Engineer: His53 stands out on this target, an HPt domain-containing protein from Fodinibius; it is probably the histidine that carries phosphate in HPt domains. The starting binder is an antibody Fv, a heavy and a light variable domain. Residues are numbered straight along each chain, not by an antibody scheme.
Target sequence: MTDLSYLREIAMGDDSIVIEATEAFLENTPATIENIQKYYKDGEWQKLYKQAHKIKPNLKYMGMERAHELILDIEEQANTGKISDDLGDKISEFCSLNKQALKELSDKIEALKA
Starting binder, heavy and light: VH: QVQLVQSGAEVKKPGASVKVSCKASGYTFTKSYIHWVRQAPGQGLEYMGWIDAGDGETNYAQKFQGRVTMTRDTSISTVYMEVRRLRSDDTAVYYCATQYIFDIVWGQGTLVTVSS VL: DIVMTQSPSSLSASVGDRVTITCRASQNIESDLHWYQHEPGKAPKLLIYAASKLAGGVTSRFSGSGSGTDFTLTISTLQPEDFATYYCLQSDEDPFTFGGGTKVDIK

Predicted structure:
């Protein structure tokens, strides 16, 4: 559910760049997930928008296609304030996908370091 | 290797439009954002906005809203930035850049001169 | 738009000097602050990202610090190739914005 081929492509075979970028994602994403859940629960739509907007490019870099689809919708709803009945379910799916990705990416960069 | 190659220098009269191209190679174009920055003579760097090369979403700095349009053609991995109703203070070198995580690749710059 | 106030606007220094440049944001931008070096006729070069992280291939003479609203770029021992203009850029909110620049000249 993650794909590092894009990062490897632009790193031109330098695994240290791939590792550094992936470690930054691993480091920052847990807090982002917590903030997204919190801001949704509290109705802080502009704060939710900001979190969604900032993580969006990183999901492309990690090849997380479904998570990227979800964050586009989360971002749009947060920006307009027109909240659908199923936004909570979409956020739950987004957070689950990211938690799975964190485990997968951690394993991948450990393999690159070996 | 990742490269951004921009179109050549242009000379325009006030009131005209200019369209600068930025062709990407060496990576998956549609996963990237392309940013535009300019520098007028004797001035600092000025951020103009970005385009998502994948879906065409744009964001423009307020100074340029209404005068600038960014588009892309995914079939040739190219972004276009157009400035309309040019004024003499739009004379600048215009740069495109691709931002991903911690690496930034810049185009070579395009000089646009606006003179009567 | 977030205003980035950079100071000084210029300074004169000698090879070997320690140079500090500051950047202040009009609102809290956490650590979404980046430092660029720019020489006329060349594209800007990223030095520091996320306030304090050294970009790949950049000499450790450059360092960054700060968070929130106040940020500092330090050049520990100025070299001939460091005479350039330096810019901060915030990426916390669209649109991104640059500071006004700091020109570092030969004394």
What surrounds His53 in the starting complex?

Analyst: First, a caution: every pose and binding effect discussed here is a computed prediction from modelled structures, not a measurement. In the model, heavy Trp50 and light Asp94 both contact His53. Around it lies a lysine-rich patch, target Lys50, Lys54, Lys56 and Lys60, faced by acids on both binder chains. Further along, target Tyr6, Ile10, Ala21 and Tyr61 offer a greasier surface, mostly to the heavy chain. Target Glu9 and Glu20 add negative charge.

Engineer: Characterise the predicted binding outcome of heavy G26N + light D94Y.

Analyst: Impaired binding, by prediction, so the parent sequence stays as it is. Heavy Gly26, in CDR-H1, has only a marginal contact with target Glu9. Light Asp94, in CDR-L3, hydrogen-bonds to target His53 and packs against it. The variant has no trustworthy pose, so its new contacts can't be read. Losing the negative charge beside His53 may contribute, but the two substitutions aren't separated.

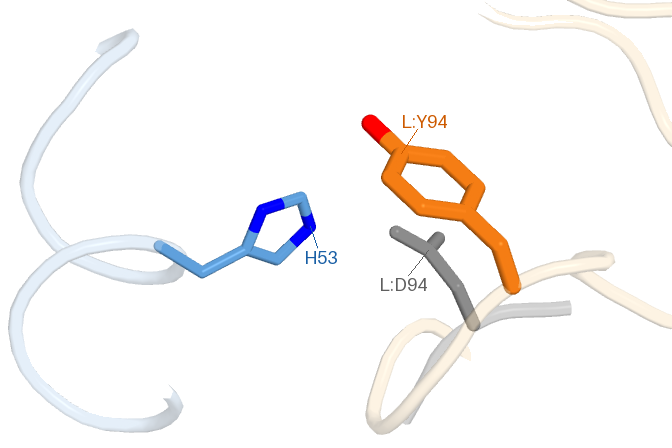
Close-up of light D94Y near target His53, with the old side chain gray, the new one orange and the target's residue blue. Each close-up shows one of several predicted models, with close polar atoms joined by dashes; some don't hold up in repeat predictions, and the text doesn't count them.

Engineer: I only have budget for variants predicted to improve binding. Does heavy G26N + light Y49K qualify?

Analyst: It doesn't; predicted binding goes down, and the parent sequence stands. Light Tyr49 is a framework residue that hydrogen-bonds to target Glu20. A lysine there should suit the glutamate's charge, so the contacts don't explain the result. The model gives no reliable pose for the variant, and heavy G26N is again part of the mix.

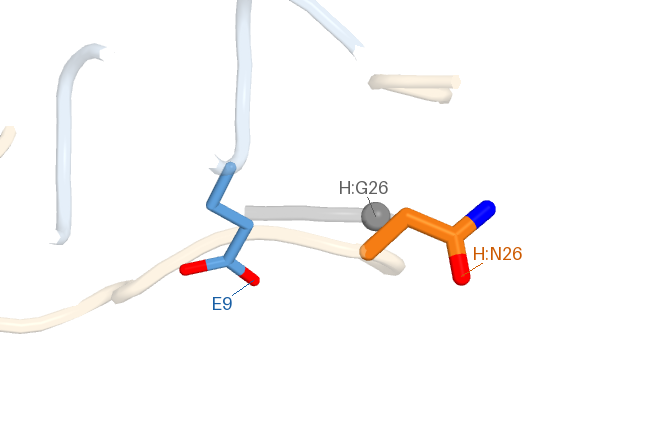
Close-up of heavy G26N near target Glu9.

Engineer: Could heavy K31E boost the binder's affinity for the target?

Analyst: No, it likely reduces binding, and the parent sequence is kept. This is a single substitution, so the predicted loss belongs to it. Heavy Lys31, in CDR-H1, packs against target Tyr6. Glutamate is shorter and reverses the charge, which may cost that packing. Again the variant's pose is too uncertain to show what replaces it.

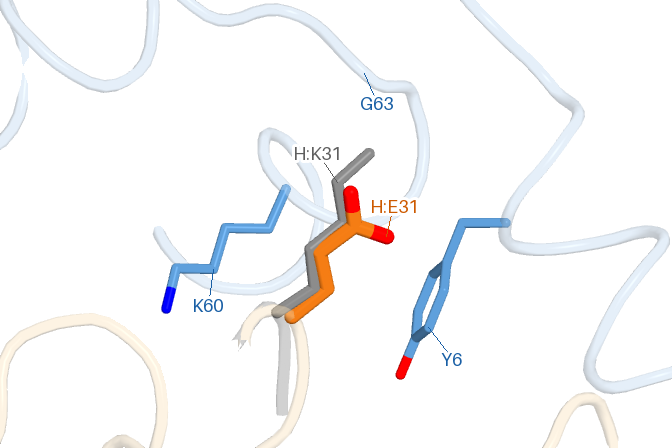
Close-up of heavy K31E, the variant laid onto the earlier design's pose, with target Tyr6, Lys60 and Gly63.

Engineer: Is heavy D52N + heavy Y100A + light D32W predicted to be harmful or helpful to the complex with the target?

Analyst: Harmful, according to the prediction; nothing is carried forward. In the parent sequence, heavy Asp52 in CDR-H2 forms a salt bridge with target Lys60, and light Asp32 in CDR-L1 forms one with target Lys54. Heavy Tyr100, in CDR-H3, packs on target Ile10. The variant removes both acids' charges and an aromatic ring, a plausible cause of the drop. The share of each is unknown, and no confident pose shows the new arrangement.

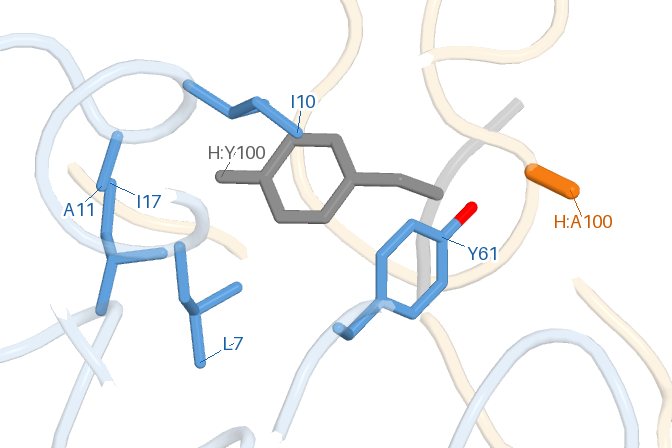
Close-up of heavy Y100A with target Leu7, Ile10, Ala11, Ile17 and Tyr61.

Engineer: Characterise the predicted binding outcome of heavy I101F.

Analyst: Improved binding, by a large predicted margin, and heavy Phe101 joins the parent sequence. The contacts only partly account for it. Heavy Ile101, in CDR-H3, packs on target Ala21 and Tyr61, while the new phenylalanine holds no steady target contact of its own. The gains appear at its neighbours: heavy Gln99 hydrogen-bonds to target Tyr6 and packs on Ile10, and heavy Val2 packs on Met12. Heavy Tyr100 gives up its packing on Ile10. The larger aromatic side chain may resettle the loop, but that is an inference.

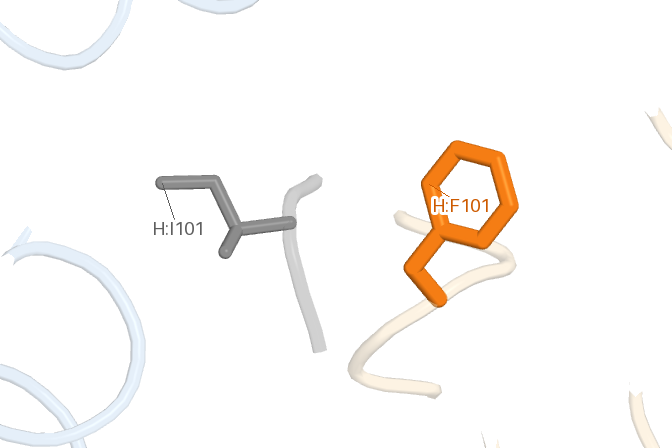
Close-up of heavy I101F, the old binder laid onto the new pose, with no target residue close enough to be drawn.

Engineer: On the same budget rule, does light Y49N + light L54W qualify?

Analyst: It doesn't; predicted binding goes down sharply, and the parent sequence keeps both residues. Light Tyr49 hydrogen-bonds to target Glu20, and light Leu54, in CDR-L2, grazes the same residue. Asparagine is polar but lacks tyrosine's aromatic ring, as does the lysine tried there earlier, so the ring may matter. Light L54W is a second suspect, and the variant has no dependable pose to settle it.

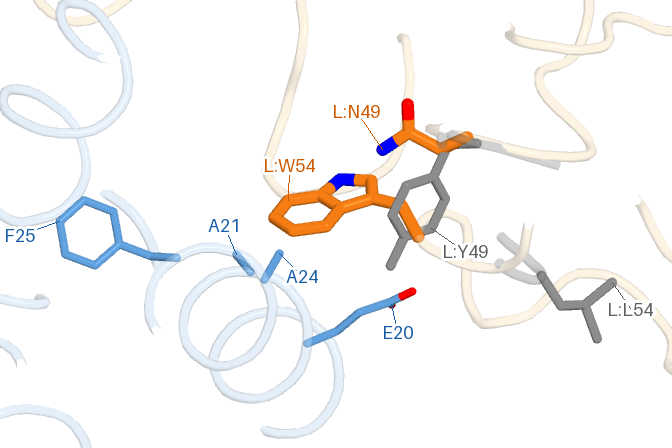
Close-up of light L54W and light Y49N, the variant laid onto the earlier design's pose, with target Glu20, Ala21, Ala24 and Phe25.

Engineer: Could heavy Q99S + heavy I104M boost predicted affinity?

Analyst: Yes, it likely boosts binding, and both substitutions enter the parent sequence. Both sit in CDR-H3. Heavy Gln99 hydrogen-bonds to target Tyr6 and Tyr61 and packs on Ile10 and Tyr61; heavy Ser99 keeps only a hydrogen bond from its backbone to Tyr61. Heavy Ile104 packs on Ile10, whereas heavy Met104 has no lasting target contact. In exchange, heavy Tyr100 packs on Ile10, and heavy Phe101 now packs on Ala21 and Asn58. The smaller serine may make room for those aromatics, though the pair can't be credited separately.

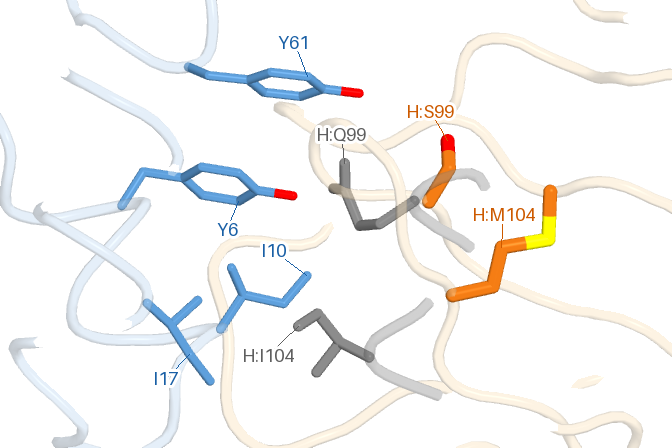
Close-up of heavy Q99S and heavy I104M with target Tyr6, Ile10, Ile17 and Tyr61.

Engineer: Is heavy T28V + light D32E + light D92G predicted to be harmful or helpful?

Analyst: Strongly harmful in the prediction, so the parent sequence doesn't change. Heavy Thr28, in CDR-H1, packs on target Tyr6 and hydrogen-bonds to Glu9 through both side chain and backbone. Valine can't supply the side-chain hydrogen bond. Light Asp92, in CDR-L3, bridges target Lys50 and Lys54, and glycine has no charge to do so. Light D32E does keep its charge opposite Lys54. The blame can't be divided among the three, and the model's pose is too unsure to help.

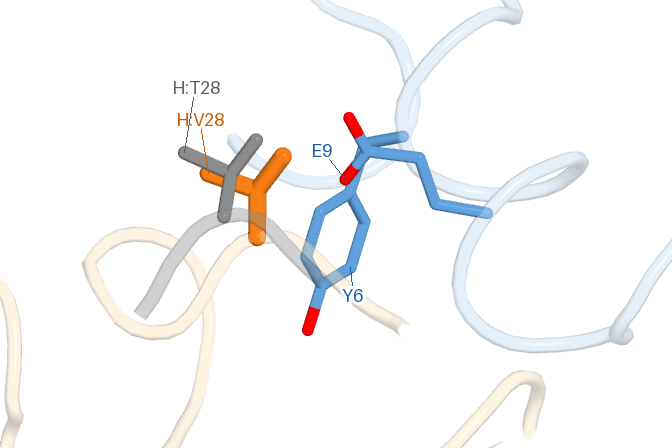
Close-up of heavy T28V, the variant laid onto the earlier design's pose, with target Tyr6 and Glu9.

Engineer: Characterise the predicted outcome of heavy D103L + light G56A.

Analyst: Severely impaired binding, as predicted; neither substitution is kept. Heavy Asp103, in CDR-H3, has no steady target contact, and neither does its leucine replacement. Light Ala56, in CDR-L2, gains just a faint touch on target Ile17. Elsewhere, heavy Tyr100 picks up packing on Ala21 and a backbone hydrogen bond to Tyr61, but heavy Phe101 loses Met62 and light Lys53 loses its salt bridge with Glu27. Those losses may matter, but this variant doesn't reveal which substitution brings them.

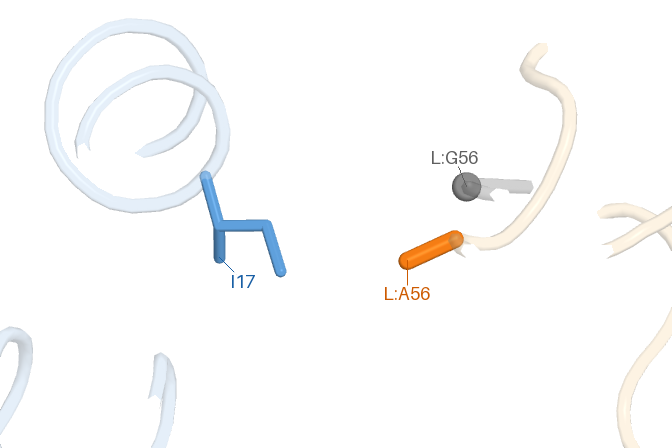
Close-up of light G56A, the old binder laid onto the new pose, with target Ile17.

Engineer: Does heavy T30I + heavy Y33R + light D92E earn a place in the budget?

Analyst: It doesn't; binding is predicted to fall a long way, and the parent sequence holds. Heavy Thr30, in CDR-H1, uses its backbone to hydrogen-bond to target Lys60, so the side-chain change need not remove that bond directly. Heavy Tyr33, in the same loop, packs on target Pro57. Arginine there brings positive charge towards a lysine-rich patch, a likely handicap. Light D92E preserves the negative charge facing Lys50 and Lys54, yet doesn't rescue the variant. No confident pose separates the three effects.

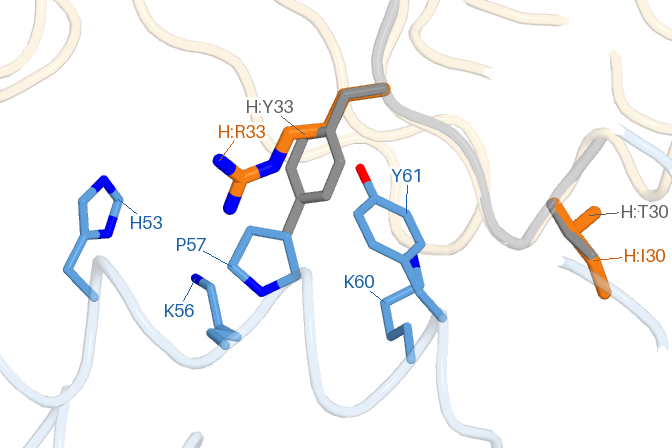
Close-up of heavy Y33R and heavy T30I, the variant laid onto the earlier design's pose, with target His53, Lys56, Pro57, Lys60 and Tyr61.

Engineer: Could light E30G + light G56A boost predicted affinity?

Analyst: No, binding likely stays level, so the parent sequence is retained. Light Glu30, in CDR-L1, bridges target Lys54 in the starting complex, but in the current parent sequence it only skims that lysine. Glycine gives up little more. Light Ala56 adds only slight contact with target Ile17 and Glu20. Small changes on both sides fit a flat prediction.

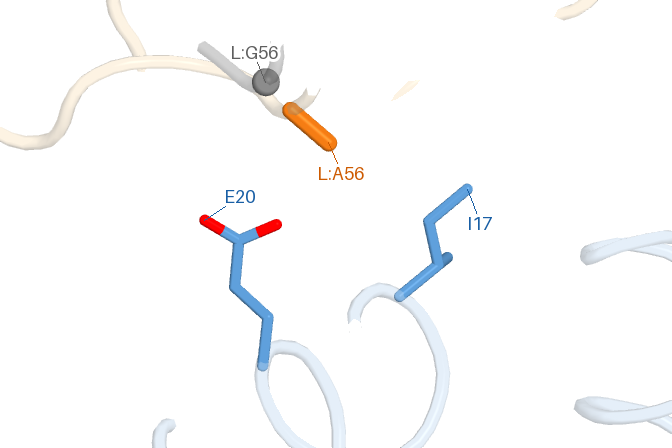
Close-up of light G56A with target Ile17 and Glu20.

Engineer: Is heavy D103L, on its own, predicted to be harmful or helpful?

Analyst: Harmful, with a large predicted loss, and heavy Asp103 stays in the parent sequence. Tested alone, the leucine is enough to cause the drop. Neither residue touches the target steadily, so direct contact doesn't explain it. As in the earlier pairing, heavy Phe101 loses target Met62 and light Lys53 loses Glu27; heavy Tyr100 gains packing on Tyr61. Swapping a charged residue for a greasy one may disturb the binder itself, but that is only an inference.

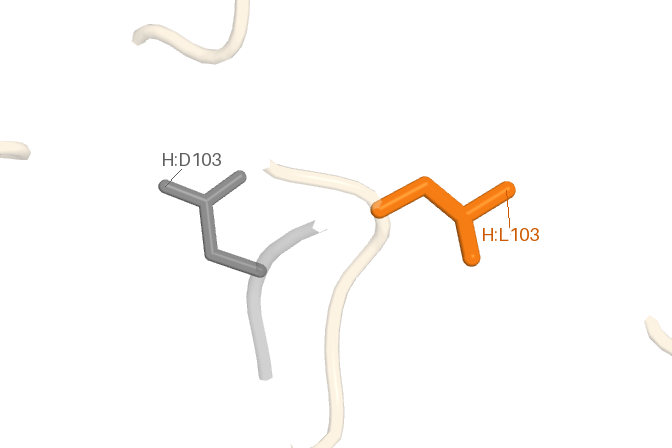
Close-up of heavy D103L, with no target residue close enough to be drawn.

Engineer: Characterise the predicted outcome of light D94F.

Analyst: Impaired binding, by prediction, with the parent sequence unchanged. Light Asp94 hydrogen-bonds to target His53 and packs on it; the phenylalanine makes only fleeting contact there. Light Tyr49 also loses its packing on Glu20. Phenylalanine can neither carry the charge nor make the side-chain hydrogen bond. With no other substitution present, the predicted loss is its own, and the earlier tyrosine variant points the same way.

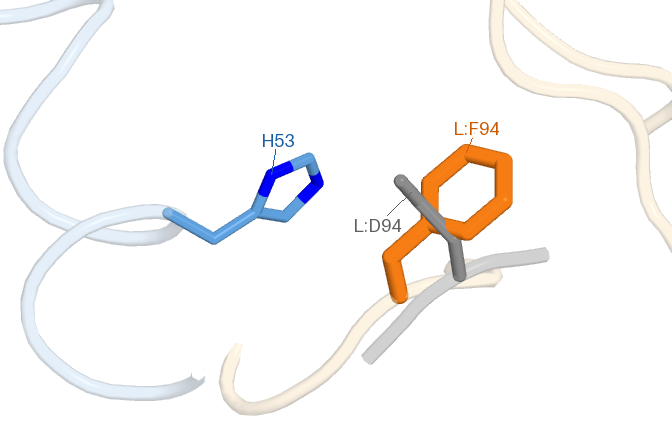
Close-up of light D94F with target His53.

Engineer: Next on the budget question: does heavy S99Q + heavy F101I + heavy M104L qualify?

Analyst: It doesn't; predicted binding drops heavily, and the parent sequence keeps its CDR-H3. Two of these substitutions restore starting residues. Heavy Gln99 keeps the backbone hydrogen bond to target Tyr61, and position 104 lacks steady contact either way. The visible change is at heavy 101: phenylalanine packs on Leu7, Ala21, Phe25, Asn58, Tyr61 and Met62, while isoleucine reaches only Leu7 and Ala21. The smaller side chain probably fills less of that pocket. Heavy Val2 also loses Met12, and heavy Thr30 its bond to Lys60, so the cause may be shared.

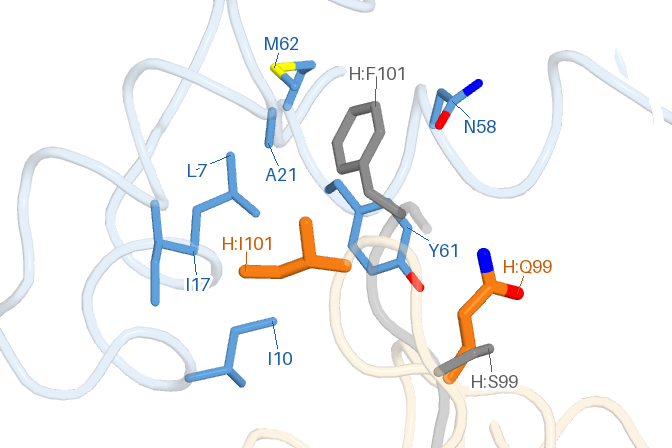
Close-up of heavy F101I and heavy S99Q with target Leu7, Ile10, Ile17, Ala21, Asn58, Tyr61 and Met62.

Engineer: Could heavy F101M + light K53N boost predicted affinity?

Analyst: No, it likely reduces binding by a wide margin; the parent sequence remains. Heavy Met101 keeps target Ala21, Phe25, Asn58 and Tyr61 and adds Ala24, but loses Leu7 and Met62. It is greasy but not aromatic. Light Lys53, in CDR-L2, forms a salt bridge with target Glu27, and the neutral asparagine makes no steady contact. Either loss could weaken the complex, and the variant doesn't tell them apart.

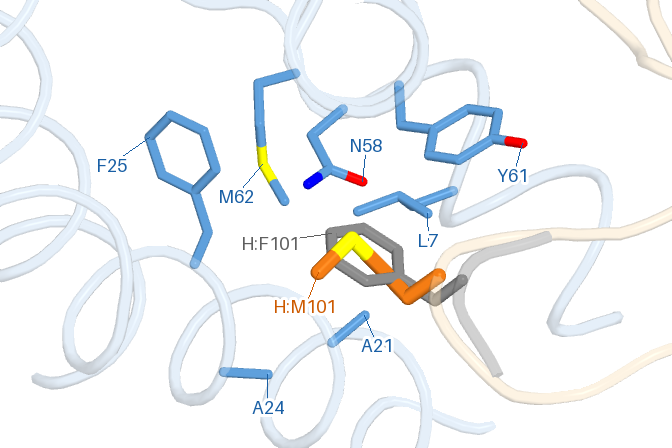
Close-up of heavy F101M with target Leu7, Ala21, Ala24, Phe25, Asn58, Tyr61 and Met62.

Engineer: Is heavy Y27W + heavy T28H + light S91Q predicted to be harmful or helpful?

Analyst: Neither; it comes out roughly neutral, and the parent sequence isn't replaced. Heavy Tyr27, in CDR-H1, packs on target Tyr6 and Ile10; tryptophan packs on Tyr6 and Glu9. Heavy His28 keeps threonine's hydrogen bonds to Glu9 and trades Tyr6 packing for Glu9 packing. Light Gln91, in CDR-L3, only brushes Lys54. Heavy Ser32, Ser99 and Tyr100 gain contacts with Tyr6, while heavy Phe101 loses Asn58, Tyr61 and Met62. Gains and losses may simply offset.

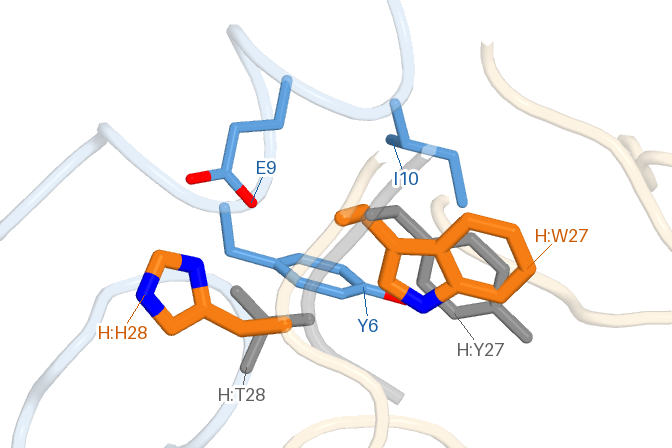
Close-up of heavy T28H and heavy Y27W with target Tyr6, Glu9 and Ile10.

Engineer: Characterise the predicted outcome of heavy G54Y + light D32L + light D92R.

Analyst: Badly impaired binding in the prediction, with nothing carried forward. The binder also settles in a different pose. Heavy Gly54, in CDR-H2, lightly touches target Lys60, and tyrosine there makes no steady contact. Light Asp32 and Asp92 lose their salt bridges with the target's lysines. Light Leu32 packs on Ile10 and Tyr61 instead, while light Arg92 puts positive charge near Lys60. Removing two acids from a lysine-rich site is a likely problem, though the three substitutions aren't isolated.

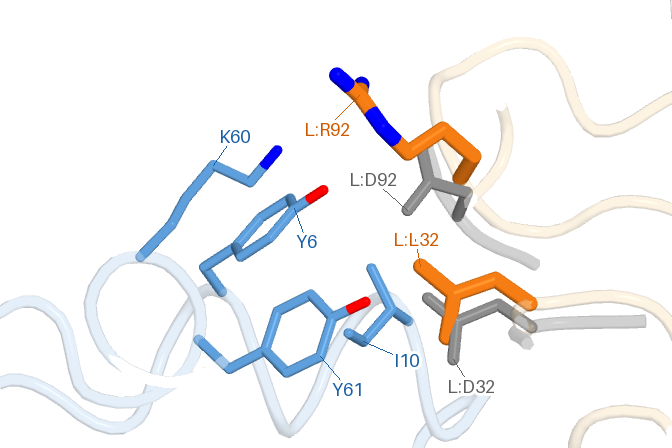
Close-up of light D92R and light D32L, the old binder laid onto the new pose, with target Tyr6, Ile10, Lys60 and Tyr61.

Engineer: Does light E30G + light A55K + light G56A qualify for the budget?

Analyst: It qualifies; predicted binding goes up, and all three substitutions enter the parent sequence. Light Ala55, in CDR-L2, has no steady target contact, whereas lysine packs on target Glu20 and forms a salt bridge with it. Light Ala56 adds a backbone hydrogen bond to Glu20, while light Tyr49 loses its own. Light E30G + G56A without the lysine is predicted flat on the same parent sequence, so the gain points to A55K in this setting. Opposite charges meeting is the probable reason.

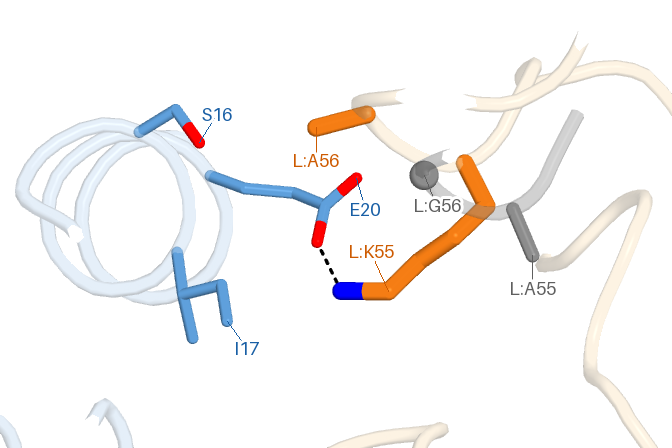
Close-up of light A55K and light G56A with target Ser16, Ile17 and Glu20.

Engineer: Which design is best overall, and how does it differ from the start?

Analyst: This last parent sequence is the best, predicted to bind far better than the start. It carries heavy Q99S + I101F + I104M and light E30G + A55K + G56A.
Best design, heavy and light: VH: QVQLVQSGAEVKKPGASVKVSCKASGYTFTKSYIHWVRQAPGQGLEYMGWIDAGDGETNYAQKFQGRVTMTRDTSISTVYMEVRRLRSDDTAVYYCATSYFFDMVWGQGTLVTVSS VL: DIVMTQSPSSLSASVGDRVTITCRASQNIGSDLHWYQHEPGKAPKLLIYAASKLKAGVTSRFSGSGSGTDFTLTISTLQPEDFATYYCLQSDEDPFTFGGGTKVDIK

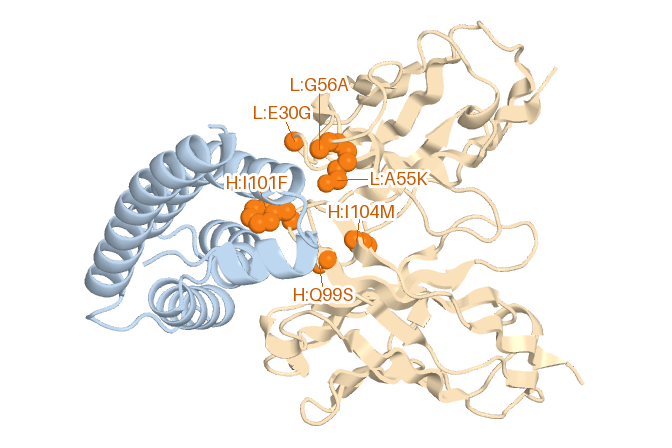
The whole final complex, with the target pale blue, the binder pale orange and the side chains that differ from the start as orange spheres.

Engineer: So what does this target want from a binder?

Analyst: The predictions favor three things. The first is an aromatic residue at heavy 101, set among target Leu7, Ala21, Phe25, Asn58, Tyr61 and Met62. Phenylalanine beats isoleucine there when tested alone, and variants returning to isoleucine or moving to methionine lose, though with other changes aboard. Heavy Ser99 and Met104 accompany a gain as a pair.

The second is negative charge facing the lysines: heavy Asp52 and Glu57, and light Asp32 and Asp92. Every variant that changes Asp52, Asp32 or Asp92 falls, even when glutamate replaces aspartate, but always in combination, so their individual weight is unproven. Light Asp94 beside His53 has firmer support, since phenylalanine alone is worse.

The third is positive charge towards target Glu20 and Glu27. Light Lys55 has the clearest support; light Lys53 fits the same logic but is tested only alongside heavy F101M.

The predictions also favor keeping heavy Lys31 against Tyr6, and heavy Asp103 even without a target contact. Light Tyr49 looks worth keeping, though no variant changes it alone. Avoid adding positive charge near the lysine patch, or trading the acids there for greasy residues. Whether any of these designs really binds remains unknown.